Interviewer: The target is a RES family NAD+ phosphorylase: MVKLPKSPGIRRMREEGAEETVLREGTLLFRVFFQGGEHPVAWDELRSFGPLTSARFDHHPSPQRDHPDLGILYGAREVKTCVAEVFQQTRNINLRRRGPWLAGFELARDVRLLDLLGRWPTRMGASTEISSGRRSVVRGWSKDIHAAYPQLHGVLYGSSMNAYREAVALYERGASALPTRPVLHEPLTHPGLRDDLERFKDDLGFGLIP

The starting antibody Fv, numbered sequentially along each chain, is: VH: QVQLQESGPGLVKPSETLSLTCTVSGFSISRSHVHWVRQAPGKGLEWLGVILSSGSTYYNTPFTSRLTISVDTSKNQFSLKLSSVTAADTAVYYCARFDGVGYDHWGQGTLVTVSS VL: EIVLTQSPDFQSVTPKEKVTITCRASQSFSLLMHWYQQKPDQSPKLLIKHKYSSQSGIPSRFSGSGSGTDFTLTINSLEAEDAATYYCQQRKDMPYTFGQGTKLEIK

The two are predicted to dock like this:
């Protein structure tokens, strides 16, 4: 059985062309991110330090370092999807480490994305495993996608941790789509979020470490 | 001081077009959106739609064929037109400022009666 | 479209009682439930945003909770001035929808 193949390269991608989808201005996205730990970020910051081994779509070249002209932000249409993605490795919603926060924001502009939920992965010699495959291989694909399609702001993919519900990886090209302020911006420890985290714990079969 | 004021004719004949304006002051229409909401007498609130800074419009499903929302930035005015009205369109019509979180300021509302 | 069903439609209440109003959504979501108060012949007034956060100037007796499909507005010690109609509103997806309203009257 064939694992996710390596990227077919930039020229092959350009020959086939992109299958695009658009998230319109006003679309609500959520992000769970860390304001503590080794690589803290703000709600609207596209991370320039990478590639992180835990991150599937980082397009930063090796070796791991700061890349000031490259940035990435991960988000989703649902808070539960953000939680499922961020805590997937331990399967524990750990509120005691790294300072986890939730932001919700409405896109300030249309965002053009490569649609990895369509047929483009099949046309490139892959399948849905591009959304869930080995992270180091997927990062190779993301680097080539970024180079091949300068018109695209990022990728739309499926969360393997939450029934392939939509998730977004936004490249630095999409920074202008971030609004000046979020509609929601709270630490995950906020008491008003506790009912939600308990529901996510139960729905995903994760632990919750308050 | 944030203010919103709805205006327009209070009486509209069936099958004609209801036309309202919302004049705003005290905030930038490039930074805050104005939504339209109505309330039939003795009934609840019903969201109608919005026009965003890009010019994109969103309308509630029952109104997609009849409703037009527009903006004139030089006059600080939002307009609502609802075509082919019936008695069911009799309501108080509100415009409300969306500040990115909720509707924090509302106009006084204007009653439009659809009657022969 | 997300349909919101409030309960009860109407309630006659005594001052200083605890009052609970529920809002049930036809689809599951988190946080993006708001509550409005409307007194007779007035425009609606935002009370609670994002399910849990009180708008500035709202008395502490008002609080909200819930997740998924079930959301609640609570008035811990009702005052006479709280006689009004209360609406929940979802902001998860357009079209944004309101519950049908819950009217509170003082006995």
């Amino acid at each position: 059985m064939v694992k996710l193949p390596k990227s077919p390269g930039i020229r092959r991608m350009r020959e086939e062309g992109a299958e695009e989808t658009v998230l319109r201005e006003g679309t609500l996205l959520f992000r769970v991110f860390f304001q503590g730990g080794e690589h803290p970020v703000a709600w609207d910051e596209l991370r320039s330090f990478g590639p992180l081994t835990s991150a599937r779509f980082d397009h930063h070249p090796s070796p791991q370092r700061d890349h000031p002209d490259l940035g990435i932000l991960y988000g989703a249409r649902e808070v539960k999807t953000c939680v499922a993605e961020v805590f997937q490795q331990t399967r524990n919603i750990n509120l005691r480490r790294r300072g986890p926060w939730l932001a919700g924001f409405e896109l300030a502009r249309d965002v053009r994305l490569l649609d990895l939920l369509g047929r483009w992965p099949t046309r490139m010699g892959a399948s849905t495993e591009i959304s869930s495959g080995r992270r180091s291989v997927v990062r190779g694909w993301s680097k080539d996608i970024h180079a091949a399609y300068p018109q695209l702001h990022g990728v739309l993919y499926g969360s393997s941790m939450n029934a392939y519900r939509e998730a977004v990886a936004l490249y630095e090209r999409g920074a202008s789509a971030l609004p000046t302020r979020p509609v929601l911006h709270e630490p995950l420890t906020h008491p008003g979020l506790r009912d939600d985290l308990e529901r996510f714990k139960d729905d995903l079969g994760f632990g919750l470490i308050p | 001081q944030v203010q919103l004021q709805e205006s327009g004719p209070g009486l509209v004949k069936p099958s004609e077009t209801l036309s309202l304006t919302c004049t705003v002051s005290g905030f930038s229409i490039s930074r805050s959106h104005v939504h339209w909401v109505r309330q039939a007498p003795g009934k609840g609130l019903e969201w109608l739609g919005v026009i965003l800074s890009s010019g994109s419009t969103y309308y509630n499903t029952p109104f997609t064929s009849r409703l037009t929302i527009s903006v004139d930035t030089s006059k600080n005015q939002f307009s609502l037109k609802l075509s082919s009205v019936t008695a069911a369109d009799t309501a108080v019509y509100y415009c409300a400022r969306f500040d990115g979180v909720g509707y924090d300021h509302w106009g006084q509302g204007t009653l439009v009666t659809v009657s022969s | 479209e997300i349909v919101l069903t409030q309960s009860p439609d109407f309630q006659s209440v005594t001052p200083k009682e605890k009052v609970t109003i529920t809002c049930r959504a036809s689809q599951s979501f988190s946080l993006l439930m708001h509550w409005y108060q409307q007194k007779p012949d007035q425009s609606p007034k935002l009370l609670i945003k994002h399910k849990y956060s009180s708008q500035s100037g709202i008395p502490s007796r008002f609080s909200g909770s819930g997740s998924g499909t079930d959301f609640t507005l609570t008035i811990n010690s009702l005052e006479a001035e709280d006689a009004a109609t209360y609406y929940c509103q979802q902001r998860k997806d357009m079209p944004y929808t309101f519950g049908q309203g819950t009217k509170l009257e003082i006995k």

Designer: All structures and binding outcomes here are computed, not measured.

Interviewer: The first trial pairs heavy-chain G100M with light-chain S28Y. Gly100 grazes target Val183, and Ser28 hydrogen-bonds to target Arg199. Is binding up, down or flat?

Designer: Flat, by prediction, so the start remains the reference. Methionine packs against Val183, but light-chain positions 28 and 30 lose their bonds to Arg199. The effects may cancel.

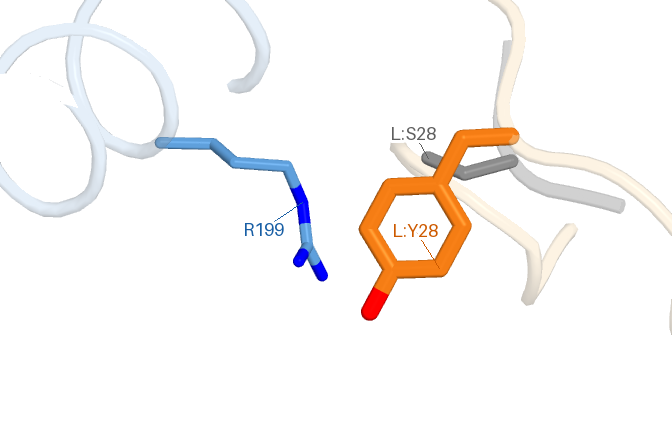
Light-chain S28Y beside target Arg199, with the old side chain gray, the new orange and the target blue. The close-ups each come from a single predicted structure, whose polar contacts are dashed; only those that persist from model to model count as bonds in the text.

Interviewer: Heavy-chain Phe98 and Gly100 only brush target Glu106 and Val183, respectively. If we make F98W and G100Y, do we lose affinity?

Designer: No, we gain predicted affinity, and this becomes the reference. Tyr100 rests on Val183 and heavy-chain Val101 on target Arg181, while Trp98 makes no lasting contact. The added packing plausibly outweighs a lost salt bridge between light-chain Arg91 and Glu106, though neither replacement is tested alone.

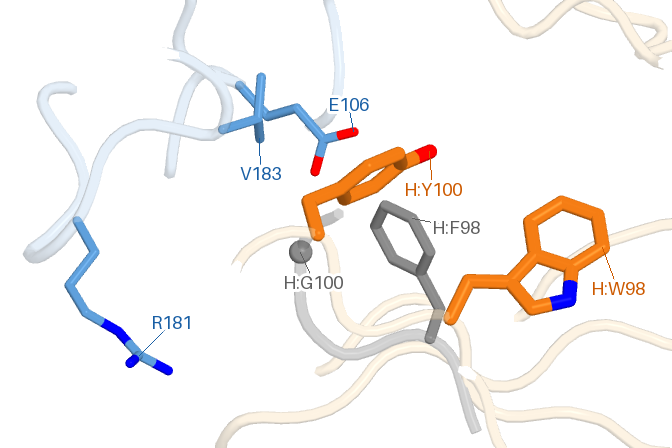
Heavy-chain G100Y and F98W with target Glu106, Arg181 and Val183.

Interviewer: Heavy-chain Gly55 has no stable contact, while Tyr100 meets target Val183. Do G55R and Y100L strengthen binding?

Designer: No, modelled binding gets weaker. Leucine still reaches Val183 and arginine finds no partner, but three heavy-chain contacts with target Glu25 disappear as one forms. Replacing the flexible glycine may disturb its loop.

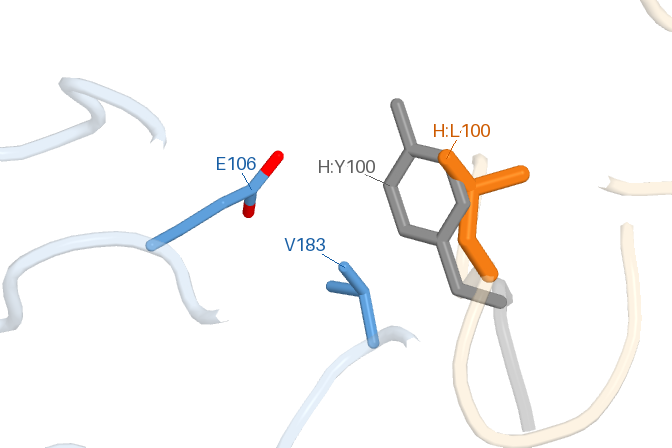
Heavy-chain Y100L with target Glu106 and Val183.

Interviewer: Heavy-chain Leu52 touches target Glu25, while Tyr58 bonds to that residue's backbone and lies against target Arg24. What happens with L52F and Y58H?

Designer: Predicted binding stays level. Phenylalanine adds target Gly26, while histidine keeps Arg24 but drops the backbone bond. Gains and losses seem to balance.

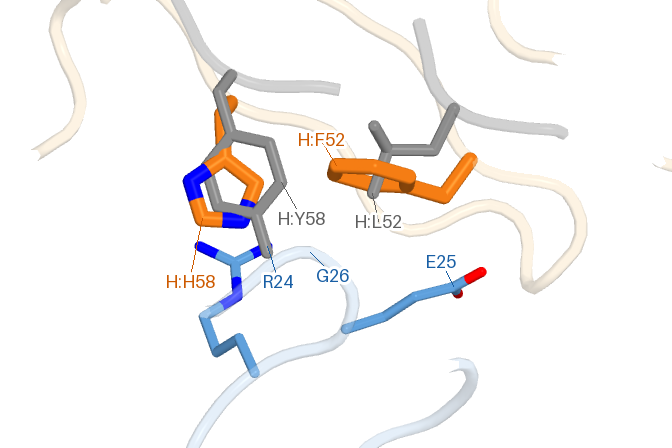
Heavy-chain Y58H and L52F with target Arg24, Glu25 and Gly26.

Interviewer: Heavy-chain His33 skims target Glu106. Light-chain Lys51 forms salt bridges with target Asp195 and Asp196 and bonds to target Gly192's backbone. Would H33N with K51H be a gain or a loss?

Designer: A large predicted loss. Asn33 has no steady partner, and His51 keeps only the backbone bond. Histidine is mostly uncharged, so it probably suits the two aspartates poorly.

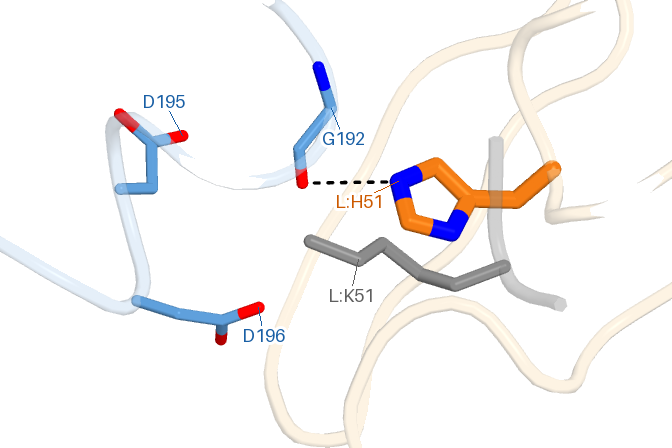
Light-chain K51H with target Gly192, Asp195 and Asp196.

Interviewer: Light-chain Leu32 sits against target Leu28 and Phe30. Light-chain Tyr52 contacts target Leu184, Glu186, His190 and Gly192, hydrogen-bonding to the glutamate. Up, down or flat for L32S with Y52L?

Designer: Sharply down, in the prediction. Serine hardly reaches the hydrophobic pair, and Leu52 touches only target Gly192 and Leu193. Both lost packing and the missing bond probably matter.

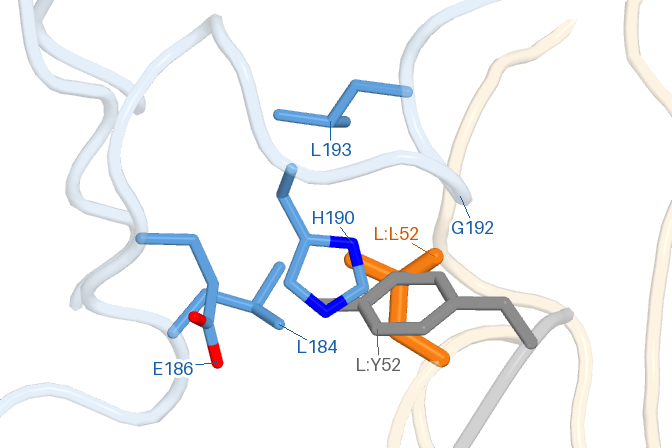
Light-chain Y52L with target Leu184, Glu186, His190, Gly192 and Leu193.

Interviewer: Heavy-chain Y58K replaces the tyrosine at target Arg24 and Glu25, and light-chain K51S the lysine at the target aspartates. Do we lose affinity?

Designer: Yes, computed affinity falls steeply. Lys58 makes only glancing contact, and Ser51 nothing steady. Lost salt bridges are a likely cause, though the tyrosine's removal may contribute.

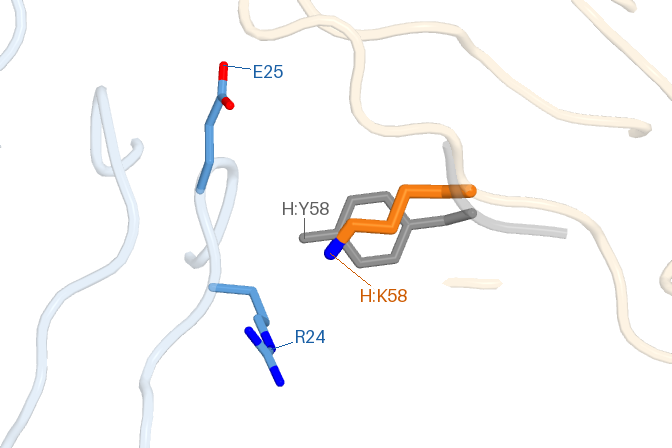
Heavy-chain Y58K with target Arg24 and Glu25.

Interviewer: Light-chain L32G and Y52Q replace the leucine on target Leu28 and Phe30 and the tyrosine bonded to target Glu186. Do they strengthen binding?

Designer: No, predicted binding gets far weaker. The complex cannot be modelled reliably, so contacts cannot explain the result.

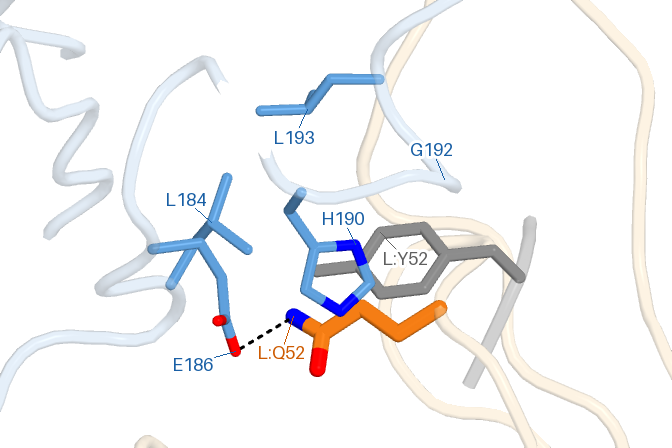
Light-chain Y52Q with target Leu184, Glu186, His190 and Gly192.

Interviewer: Heavy-chain Tyr100 covers target Val183, and light-chain Leu32 covers target Leu28 and Phe30. What happens with Y100F and L32F?

Designer: Binding is expected to stay level. Both keep their partners, with Phe100 adding target Arg181 and Pro182, and Phe32 adding Val183. Both sites apparently tolerate a nonpolar ring, but the extra contact brings no clear benefit.

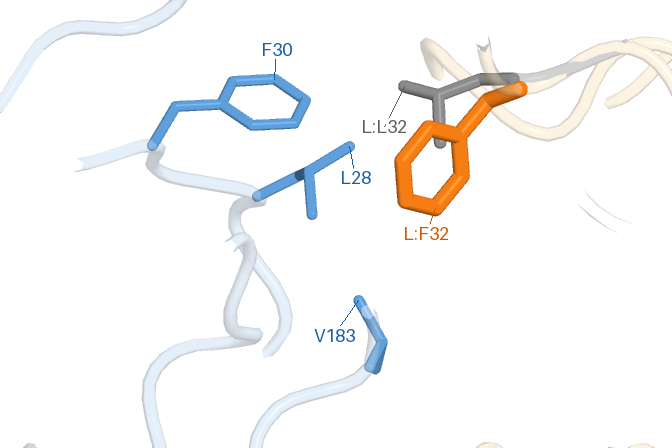
Light-chain L32F with target Leu28, Phe30 and Val183.

Interviewer: Heavy-chain L52W enlarges the residue touching target Glu25, and light-chain Y52F removes the hydroxyl at target Glu186. Gain or loss?

Designer: A predicted loss. Tryptophan adds target Gly26, but heavy-chain Tyr58 loses its backbone bond to Glu25. Phenylalanine retains only target His190 and Gly192. The hydroxyl probably matters, though either replacement could be responsible.

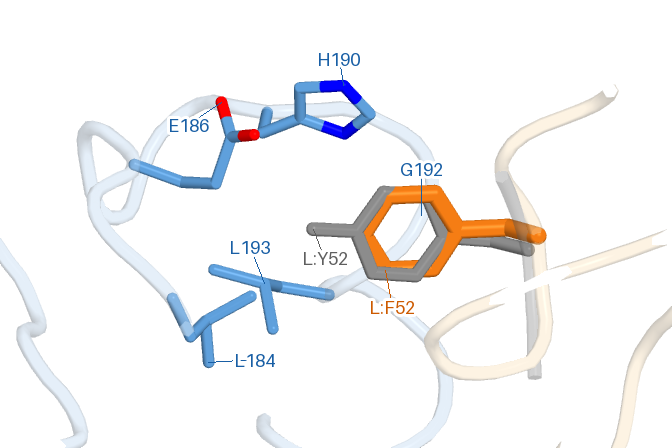
Light-chain Y52F with target Leu184, Glu186, His190 and Gly192.

Interviewer: Heavy-chain L52F changes that same leucine at target Glu25, and light-chain K51I the lysine bridging the target aspartates. Up, down or flat?

Designer: Far down, as computed. Phenylalanine meets target Glu25 and Gly26, isoleucine holds nothing, and the antibody shifts position. L52F was tolerated alongside heavy-chain Y58H, so losing the lysine is the likelier cause.

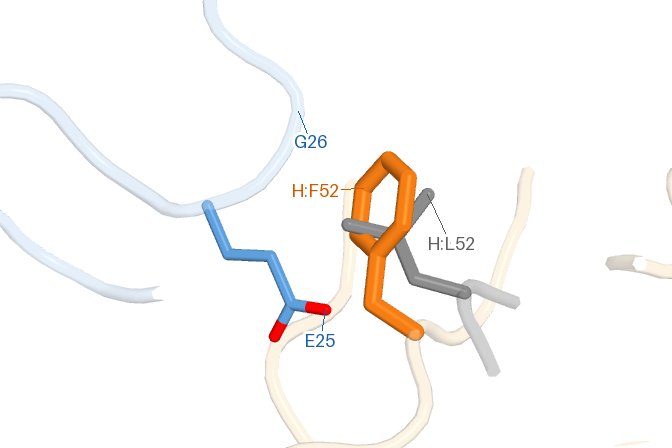
Heavy-chain L52F with target Glu25 and Gly26.

Interviewer: Heavy-chain Asp99 grazes target Arg181, and light-chain Tyr52 bonds to target Glu186. If we make D99M and Y52W, do we lose affinity?

Designer: Yes, predicted affinity falls a long way. Methionine has no stable contact. Tryptophan bonds to target His190 and touches target Gly192 and Leu193, but leaves target Leu184 and Glu186. The larger ring seems unable to reproduce tyrosine's fit.

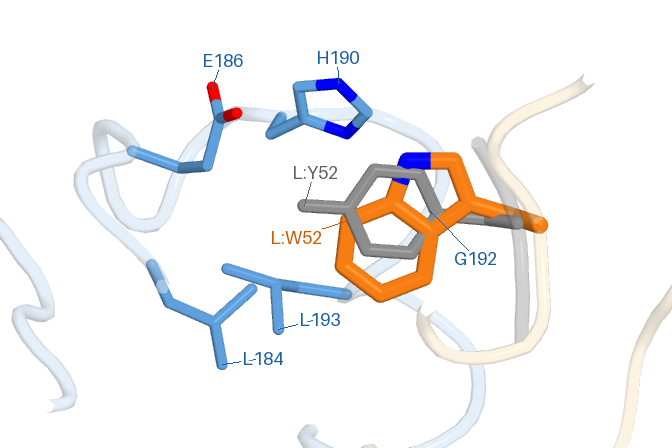
Light-chain Y52W with target Leu184, Glu186, His190, Gly192 and Leu193.

Interviewer: Light-chain K51I and Y52W replace the partners of target Asp195, Asp196 and Glu186 together. Does that strengthen binding?

Designer: No, modelled binding gets much weaker. No dependable arrangement emerges, so the new contacts are unknown, though the result agrees with earlier trials at both positions.

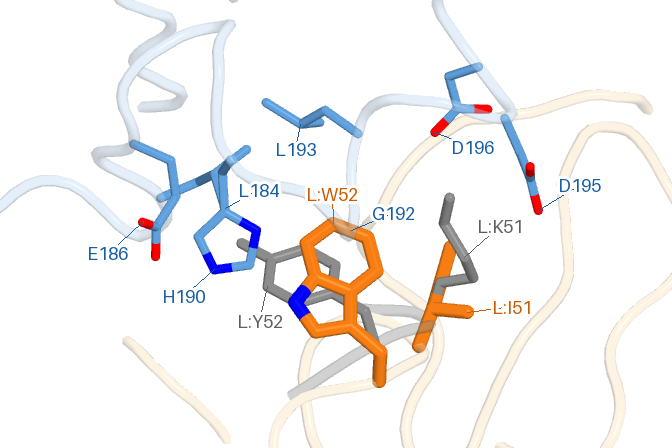
Light-chain Y52W and K51I with target Glu186, His190, Gly192, Asp195 and Asp196.

Interviewer: Heavy-chain Tyr58 engages target Arg24 and Glu25. Light-chain Ser30 touches target Val79 and bonds to target Arg199. What happens with Y58R and S30I?

Designer: Binding is predicted to deteriorate. Arg58 keeps both contacts but brings positive charge close to Arg24. Ile30 packs against target Val79, Asp196 and Phe200, without the Arg199 bond. Repulsion and the missing bond could each contribute.

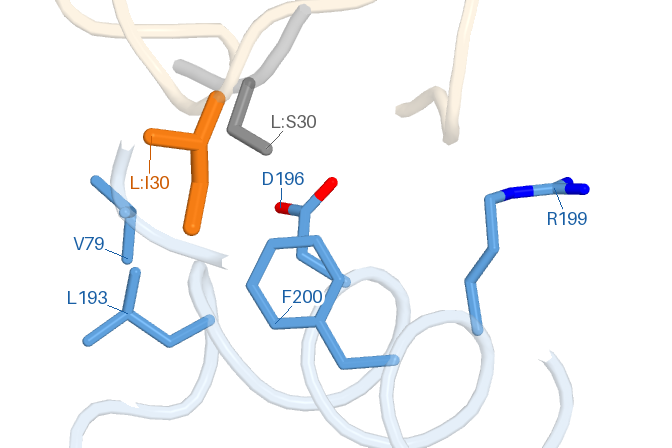
Light-chain S30I with target Val79, Asp196, Arg199 and Phe200.

Interviewer: Heavy-chain His33 scarcely reaches target Glu106, and light-chain Leu32 rests on target Leu28 and Phe30. Would H33W with L32M be a gain or a loss?

Designer: A predicted gain, making this the new reference. Tryptophan packs against target Gly26 and Glu106, while methionine keeps leucine's partners. The larger ring may fill unused space, but the trial cannot separate the two replacements.

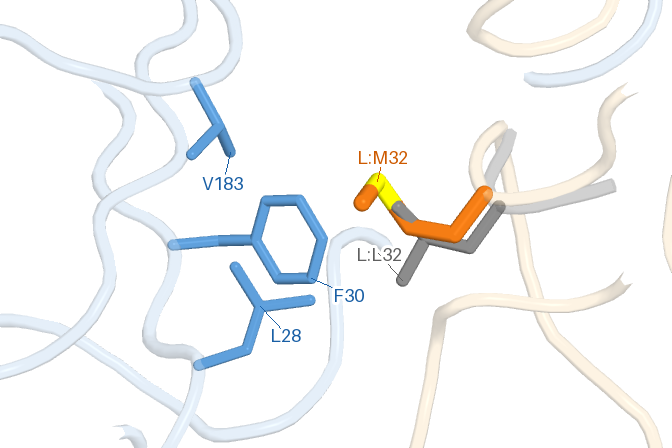
Light-chain L32M with target Leu28, Phe30 and Val183.

Interviewer: Which design is best overall?

Designer: The one carrying heavy-chain H33W, F98W and G100Y with light-chain L32M. It has a confidently modelled interface and is predicted to bind far better than the start: VH: QVQLQESGPGLVKPSETLSLTCTVSGFSISRSWVHWVRQAPGKGLEWLGVILSSGSTYYNTPFTSRLTISVDTSKNQFSLKLSSVTAADTAVYYCARWDYVGYDHWGQGTLVTVSS VL: EIVLTQSPDFQSVTPKEKVTITCRASQSFSLMMHWYQQKPDQSPKLLIKHKYSSQSGIPSRFSGSGSGTDFTLTINSLEAEDAATYYCQQRKDMPYTFGQGTKLEIK

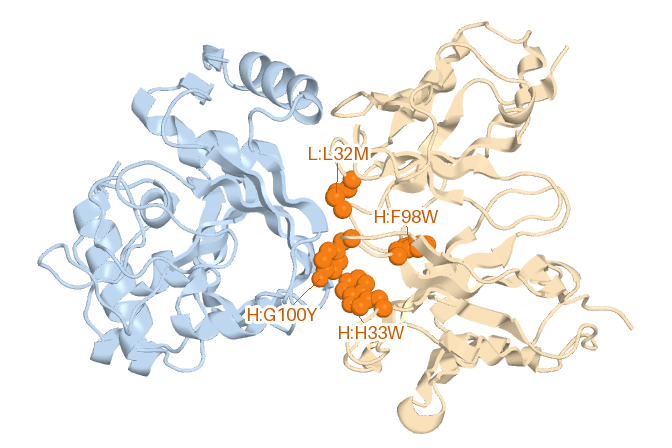
The whole final complex, with the target pale blue, the binder pale orange and the changed side chains as orange spheres.

Interviewer: What does this target want from a binder?

Designer: Most consistently, the predictions favor a positive light-chain Lys51 facing target Asp196, and light-chain Tyr52, whose ring packs while its hydroxyl bonds to target Glu186. Every trial replacing either fares worse, although each includes a second replacement.

They also favor a sizeable hydrophobic residue at light-chain 32 against target Leu28 and Phe30, and aromatic rings at heavy-chain 33, against target Gly26 and Glu106, and heavy-chain 100, against target Val183. Heavy-chain Trp98 is retained without a clear contact role. Small polar residues, such as light-chain Ser30 and Ser67, seem to suit target Arg199.

The predictions argue against removing the charge beside the target aspartates and, less certainly, against shrinking light-chain 32, replacing heavy-chain Gly55 or placing positive charge near target Arg24. Extra packing seems to pay only while the light-chain Lys51 and Tyr52 contacts survive.